Student: Which surface of the target, the Thiomonas regulatory protein RecX, does this minibinder cover?
The target sequence is: MGPDGGRRAPTRDALRASALRMLALREHARDELERKLARPRGTWDAPDPGLLRQVLDELQAQGLLDEARFAQALARRVARRHGRARVLGELRRHGLDEALIERAAGEALGELEPESERALHLLLRHHPLPPADAAQRARQMRFLQARGFASDAIRAALRQRGTLVPDSDTRDDAGD
The starting binder is: PSPLESAIRTSQQILANHDRRVRRRRRDGDDDDDAEAAAYAAAASAEGQQLRRALFRILRRIAERE

A model of the two together, with the target as the first chain:
């Protein structure tokens, strides 16, 4: 509490501690961290904007705030359940340099199985049975398209799943 | 130096700077107010522990990536 009974703006040390606490939870983009810290928080009023920039500059120069690590971490998380297009889209939402985006996406996806195999595994988890008609096949394609998988990977996943279809469904509904 | 080695050195400097600031404040304090001095020391120790914990978690994450 300040002399006037209101909130006080945080000191440099208080801002640094808050920033480090947030970074300890996960990597952040610089702009994301700046937005979180720029508003009143707990007993603190909004910080002096110049001081906040200085603290973020320090943390970035020190490597404790690092957009390359952020991009890599985000790309890895998204790539677990999404195709390349969704990974790129999520990274672009954070205003990162395009060269950094391409590198982070490439590294994260290069650590994983090919996109068609990832699409197949995800499809089997959510649609365990092969499609019985054209409408079900279209739904399974849309499911993968919504998650950013490329058309070639989607077709390969459905083709690979189709070779595993049992002969038990002999009726032709002609899903016309 | 590796990114991890650089981050460790920087973290040590951040902690050392905190310790120096705490010591400077203690020297400036009034010796006649023991209860207030004890409360300040406890708060500064808690701040130091929180800072150390946060830095350690960041360093561990950097190390796991490398």
């Amino acid at each position: 509490m300040g002399p006037d009974g209101g909130r006080r703006a945080p000191t440099r040390d208080a801002l640094r501690a808050s920033a480090l606490r947030m970074l300890a939870l996960r990597e952040h983009a610089r702009d994301e961290l700046e937005r979180k810290l720029a508003r009143p928080r707990g007993t603190w009023d909004a910080p002096d904007p110049g001081l906040l920039r200085q603290v973020l500059d320090e943390l970035q120069a020190q490597g404790l705030l690092d957009e390359a690590r952020f991009a890599q971490a985000l790309a890895r998380r998204v790539a677990r359940r999404h195709g390349r297009a969704r990974v790129l889209g999520e990274l672009r939402r954070h205003g990162l340099d395009e060269a950094l985006i391409e590198r982070a996406a490439g590294e994260a996806l290069g650590e994983l199985e090919p996109e068609s195999e990832r699409a197949l595994h995800l499809l089997l988890r959510h649609h365990p049975l092969p499609p019985a008609d054209a409408a079900q096949r279209a739904r399974q394609m849309r499911f993968l398209q919504a998650r950013g998988f490329a058309s070639d990977a989607i077709r390969a996943a459905l083709r690979q799943r189709g070779t595993l279809v049992p002969d038990s469904d002999t009726r032709d509904d002609a899903g016309d | 130096p590796s990114p991890l080695e650089s981050a460790i050195r920087t973290s040590q400097q951040i902690l050392a700077n905190h310790d120096r600031r705490v010591r400077r404040r203690r020297r400036d304090g009034d010796d006649d107010d023991d209860a207030e001095a004890a409360a300040y020391a406890a708060a500064a120790s808690a701040e130091g522990q929180q800072l150390r914990r946060a830095l350690f978690r960041i360093l561990r994450r950097i190390a796991e990536r490398e």

Tutor: Its two helices cover a mostly helical patch, where target L20, L23, A24 and L64 lie among charged residues such as D13, E27 and R69. Every structure and outcome here is a computed prediction, with nothing measured.

Student: Binder L51, in helix 2, grazes target L20. Would you expect L51M to help engagement?

Tutor: No, it should hinder it. Methionine also just grazes L20, so the contacts leave the loss unexplained.

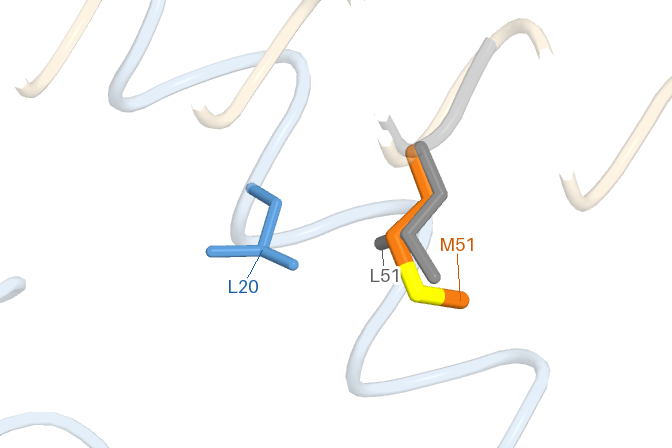
L51M beside target L20, with the old side chain gray, the new one orange and target residues blue. The close-ups each come from a single predicted structure, whose polar contacts are dashed; the discussion ignores those that don't recur across predictions.

Student: Binder I14 brushes target R16, Q62 and L64, binder R21 forms a salt bridge with target D13, and binder L55 rests on target L20 and L64. Does binding survive I14V, R21E and L55R intact?

Tutor: No, predicted binding weakens sharply, and no reliable pose emerges. Glutamate may repel D13, and arginine may bury a charge among leucines, but the effects can't be separated.

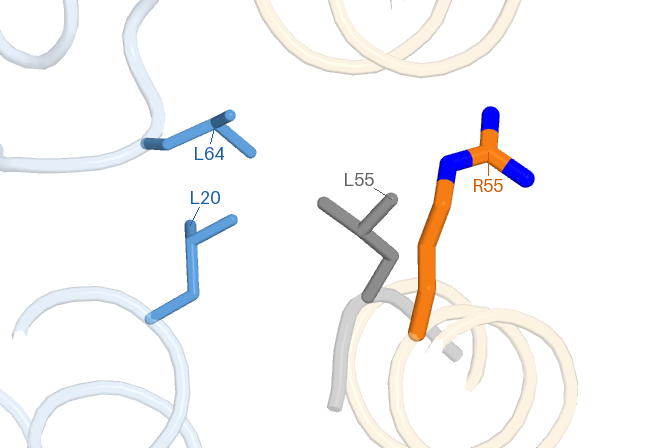
L55R near target L20 and L64, overlaid on the earlier pose.

Student: Binder S11 skims target L64, and binder I58 sits against target L20, L23 and A24. Binder R61 hydrogen-bonds to the target backbone at L23 and A24, lies along R26 and pairs with E27. Do S11Q, I58L and R61E render the binder less effective?

Tutor: Yes, far less in the prediction, which can't place it confidently. Putting an acid beside E27 is a plausible cause, though it isn't tested alone.

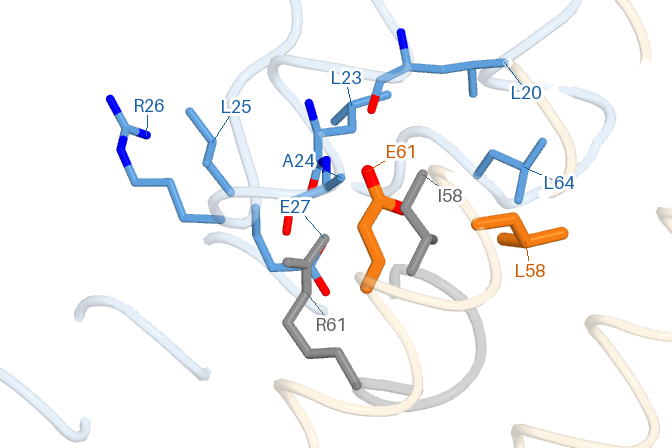
R61E and I58L overlaid on the earlier pose, near target L20, L23, A24 and E27.

Student: Binder A7, in helix 1, lightly touches target Q62 and L64, while S45 and G48 in helix 2 make no lasting contact. Is the A7V, S45R, G48S variant tighter or looser?

Tutor: Predicted tighter, and it becomes the parent sequence. V7 packs against target G63 and L64, while R45 and S48 still make no steady contact. Binder T10 gains a hydrogen bond to the target's Q62 backbone, while binder I58 and R65 let go of target L20 and Q72, respectively. Valine's extra nonpolar bulk may help, but the three mutations share the credit.

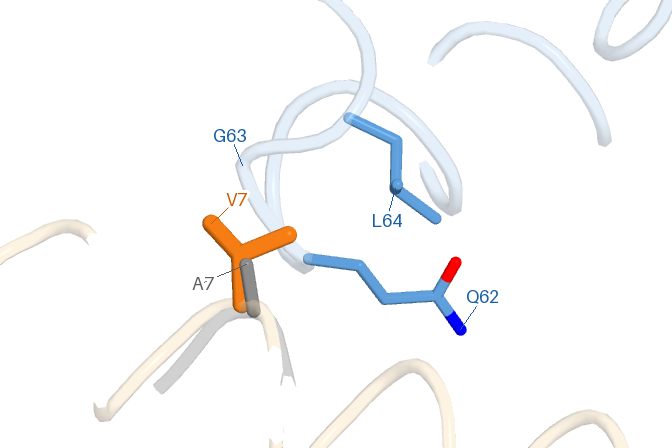
A7V beside target Q62, G63 and L64.

Student: Binder I58 now nestles against target L23, A24 and L64. If we swap in I58F, does the binder hold on differently?

Tutor: Yes, it is predicted to lose hold badly, with no dependable pose. The aromatic ring is probably too bulky for that space.

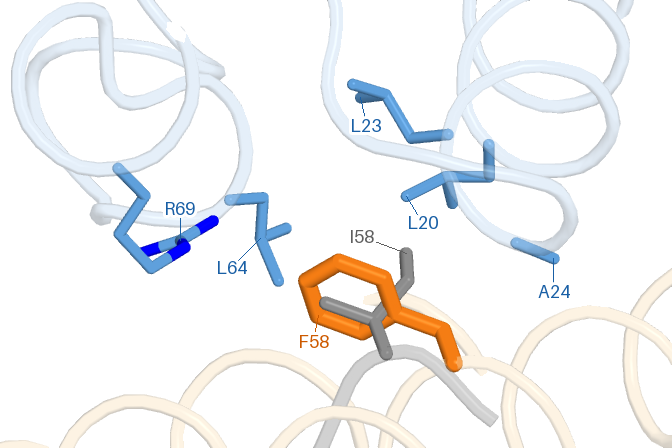
I58F among target L20, L23, A24, L64 and R69.

Student: Binder T10 leans on target Q62 and hydrogen-bonds to its backbone. Would T10A be a step backward?

Tutor: No, a predicted step forward, and it joins the parent sequence. Alanine keeps the packing on Q62 without the hydrogen bond. That bond seems dispensable, and alanine may steady helix 1 better than threonine.

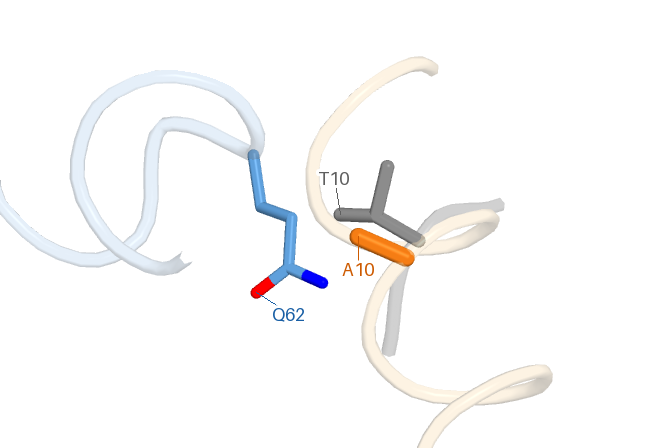
T10A beside target Q62.

Student: Binder I14 still brushes target R16, Q62 and L64, while binder A54 and I62 meet target L20 and R69, respectively. Would you expect I14L, A54W and I62E to help?

Tutor: No, they should hinder engagement severely, and the pose becomes uncertain. Tryptophan may crowd L20, although the other mutations could contribute.

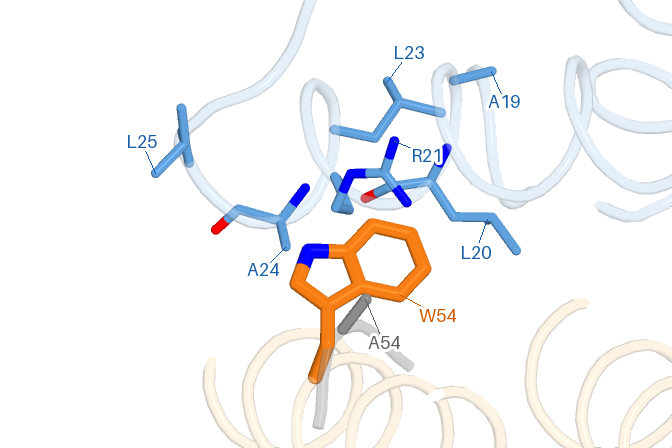
A54W overlaid on the earlier pose, near target L20, R21 and A24.

Student: Binder N17, in helix 1, has no stable target contact. Does binding survive N17D intact?

Tutor: Yes, predicted binding is about the same. Aspartate finds no partner either, and the parent sequence stays.

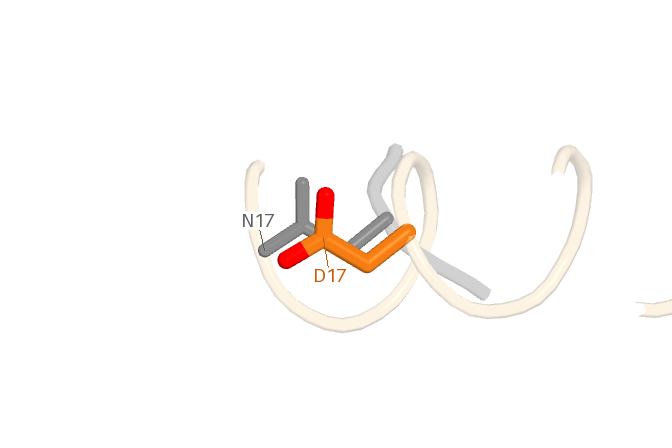
N17D, with no target residue close enough to draw.

Student: Binder F56, in helix 2, also lacks a steady target contact. Does F56R render the binder less effective?

Tutor: Yes, it is predicted to be much less effective. Arginine doesn't engage the target either, so contacts can't explain this. Perhaps phenylalanine supports the binder's own fold.

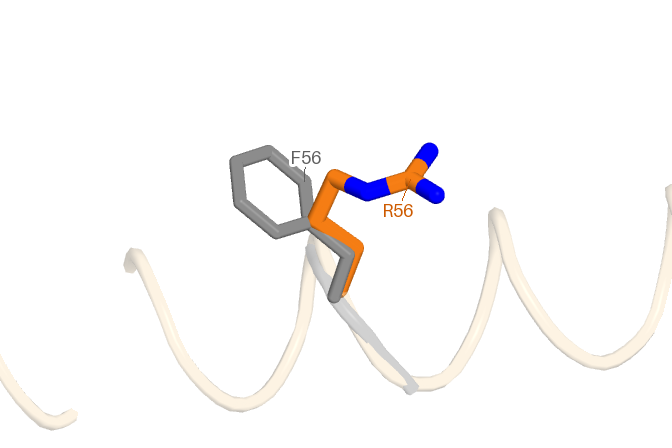
F56R, with no target residue nearby to show.

Student: Binder Q13, in helix 1, makes no consistent target contact. Is Q13E tighter or looser?

Tutor: Neither; predicted affinity roughly matches the parent sequence, which we keep. The new charge has no steady target partner, which probably explains the indifference.

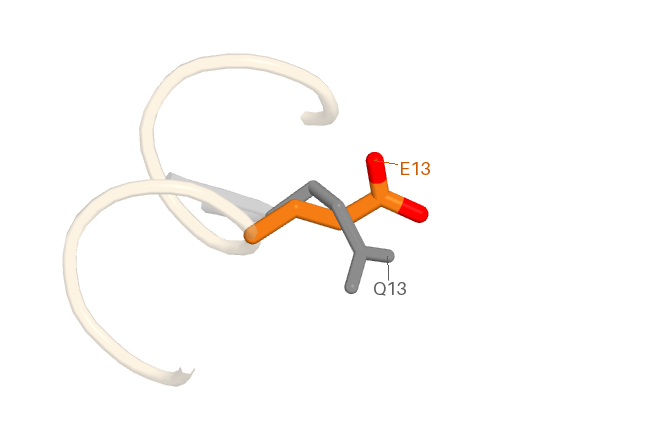
Q13E, with no target residue in drawing range.

Student: Binder R21 pairs with target D13, close to target R16. Binder A54 touches target L20, and binder I58 touches target L23, A24 and L64. With R21F, A54S and I58L, does the binder hold on differently?

Tutor: Yes, its modelled hold loosens. F21 only grazes D13, S54 keeps L20, and L58 keeps L23 and L64 but loses A24. Binder L55 also leaves target L64, while binder Q50 reaches target R21. The missing salt bridge and altered packing could both matter.

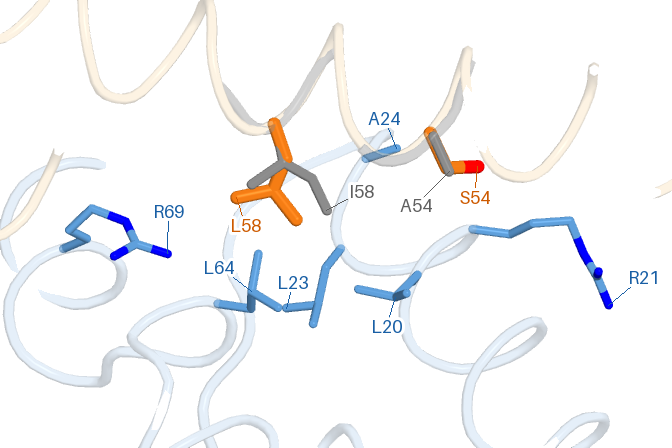
I58L and A54S near target L20, L23, A24 and L64.

Student: Binder D33 lies in the connecting loop, without a lasting target contact. Would D33G be a step backward?

Tutor: No, the prediction is more like standing still, so the parent sequence remains. Glycine stays off the target too, and the loop seems to tolerate it.

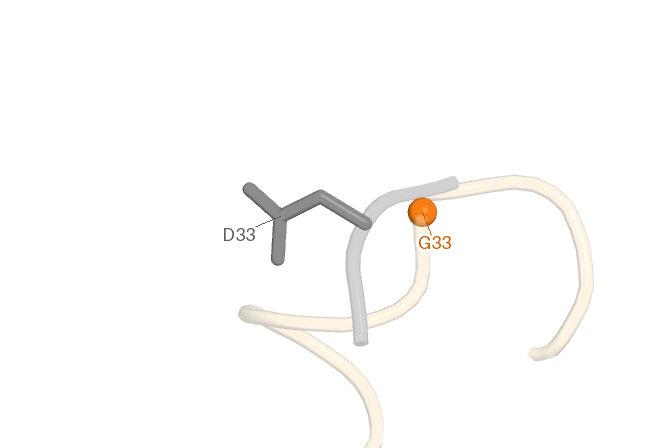
D33G, with no target residue near enough to appear.

Student: Binder S6 skims target Q62, binder R57 rests on target A24, and binder I62 on target R69. Would you expect S6T, R57K and I62R to help?

Tutor: No, they should hinder engagement greatly, and no trustworthy pose results. An arginine at 62 may repel R69, but this trial can't single it out.

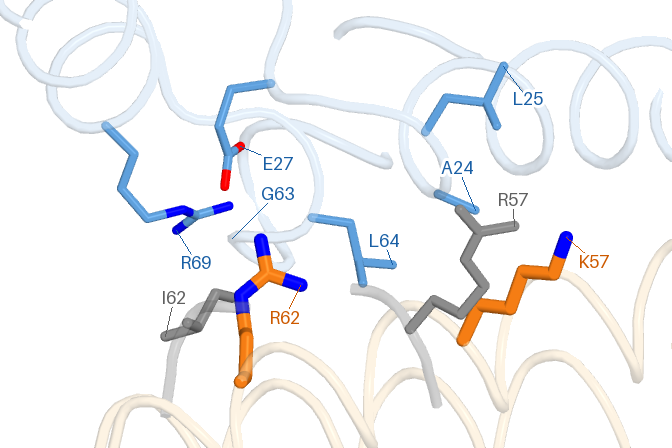
I62R and R57K near target A24, E27 and R69.

Student: Binder L51 still only grazes target L20. Does binding survive L51Y intact?

Tutor: No, it is predicted to weaken. Yet tyrosine hydrogen-bonds to the target's D13 backbone and packs against R16, A17 and L20, while binder I14 settles onto target Q62. Added contacts don't explain a loss. Since methionine also falls short, leucine's shape may simply fit best.

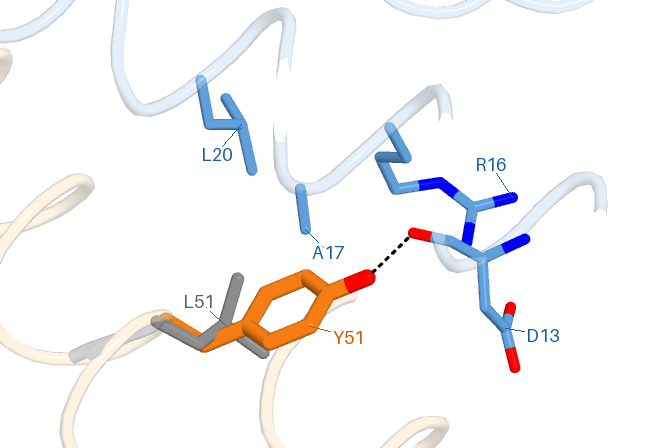
L51Y beside target D13, R16, A17 and L20.

Student: Binder R61 retains its backbone bonds to target L23 and A24, its packing on R26 and its salt bridge to E27. Does R61K render the binder less effective?

Tutor: Yes, far less, by prediction. Lysine merely brushes target A24 and L25, though binder I58 regains target L20. Positive charge alone seems insufficient: arginine's longer reach and forked tip probably let it bond to backbone and E27 together.

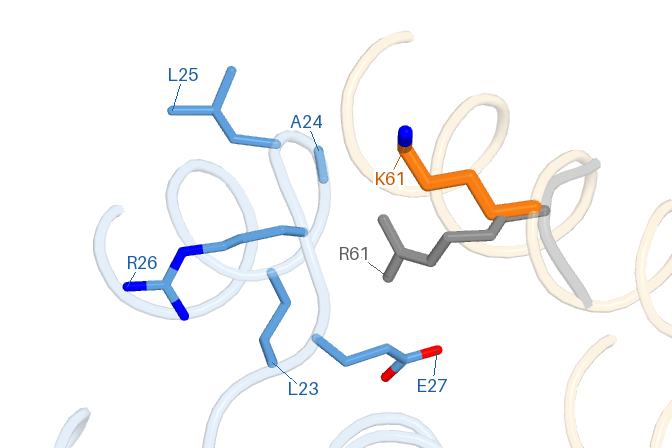
R61K beside target L23, A24, L25, R26 and E27.

Student: Binder A54 touches target L20, and binder I62 touches target R69. Binder R65 lies against target R76, despite their like charges, and pairs with target E111. Is the A54L, I62V, R65A variant tighter or looser?

Tutor: Predicted much looser. L54 contacts target L20 and R21, V62 keeps R69, and A65 hardly reaches R76 and loses E111. Binder A10 gains target L64, binder V7 loses target G63, and binder R61 nears the positive target R69. Crowding at 54 or the lost salt bridge may be responsible.

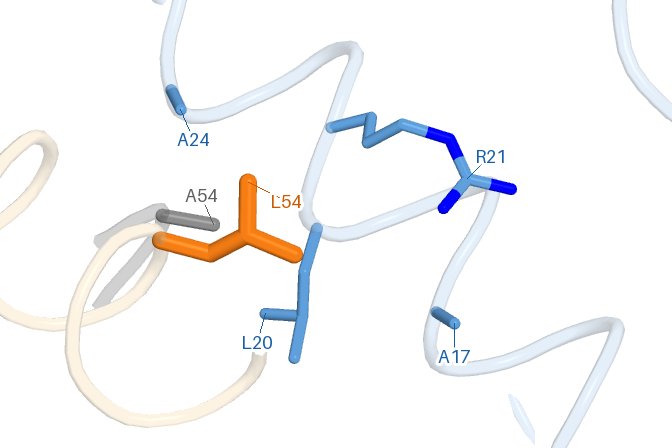
A54L beside target A17, L20, R21 and A24.

Student: Which design is best overall?

Tutor: The one carrying A7V, T10A, S45R and G48S, predicted to bind far better than the start, with a confidently modelled interface.
Its sequence is: PSPLESVIRASQQILANHDRRVRRRRRDGDDDDDAEAAAYAAAARAESQQLRRALFRILRRIAERE

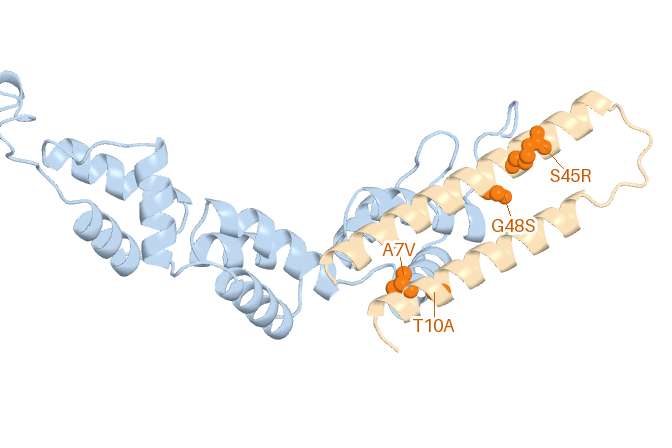
The whole final complex, with the target pale blue, the binder pale orange and side chains changed from the start as orange spheres.

Student: So what does this target want from a binder?

Tutor: The predictions favor modest nonpolar side chains, binder A54, L55 and I58, over target L20, L23, A24 and L64, with binder V7 and A10 against the target's Q62 to L64 stretch. They favor arginine at binder 61 for the backbone and E27. Binder R21 and R65, facing target D13 and E111, and I62, facing R69, also look worth keeping, though they change only in combinations, as do positions 7, 54 and 55. The mutations at binder 13, 17 and 33 make little difference. The predictions argue against an aromatic ring at 58, lysine at 61, methionine or tyrosine at 51, and arginine at 56, even though F56 has no steady hold on the target.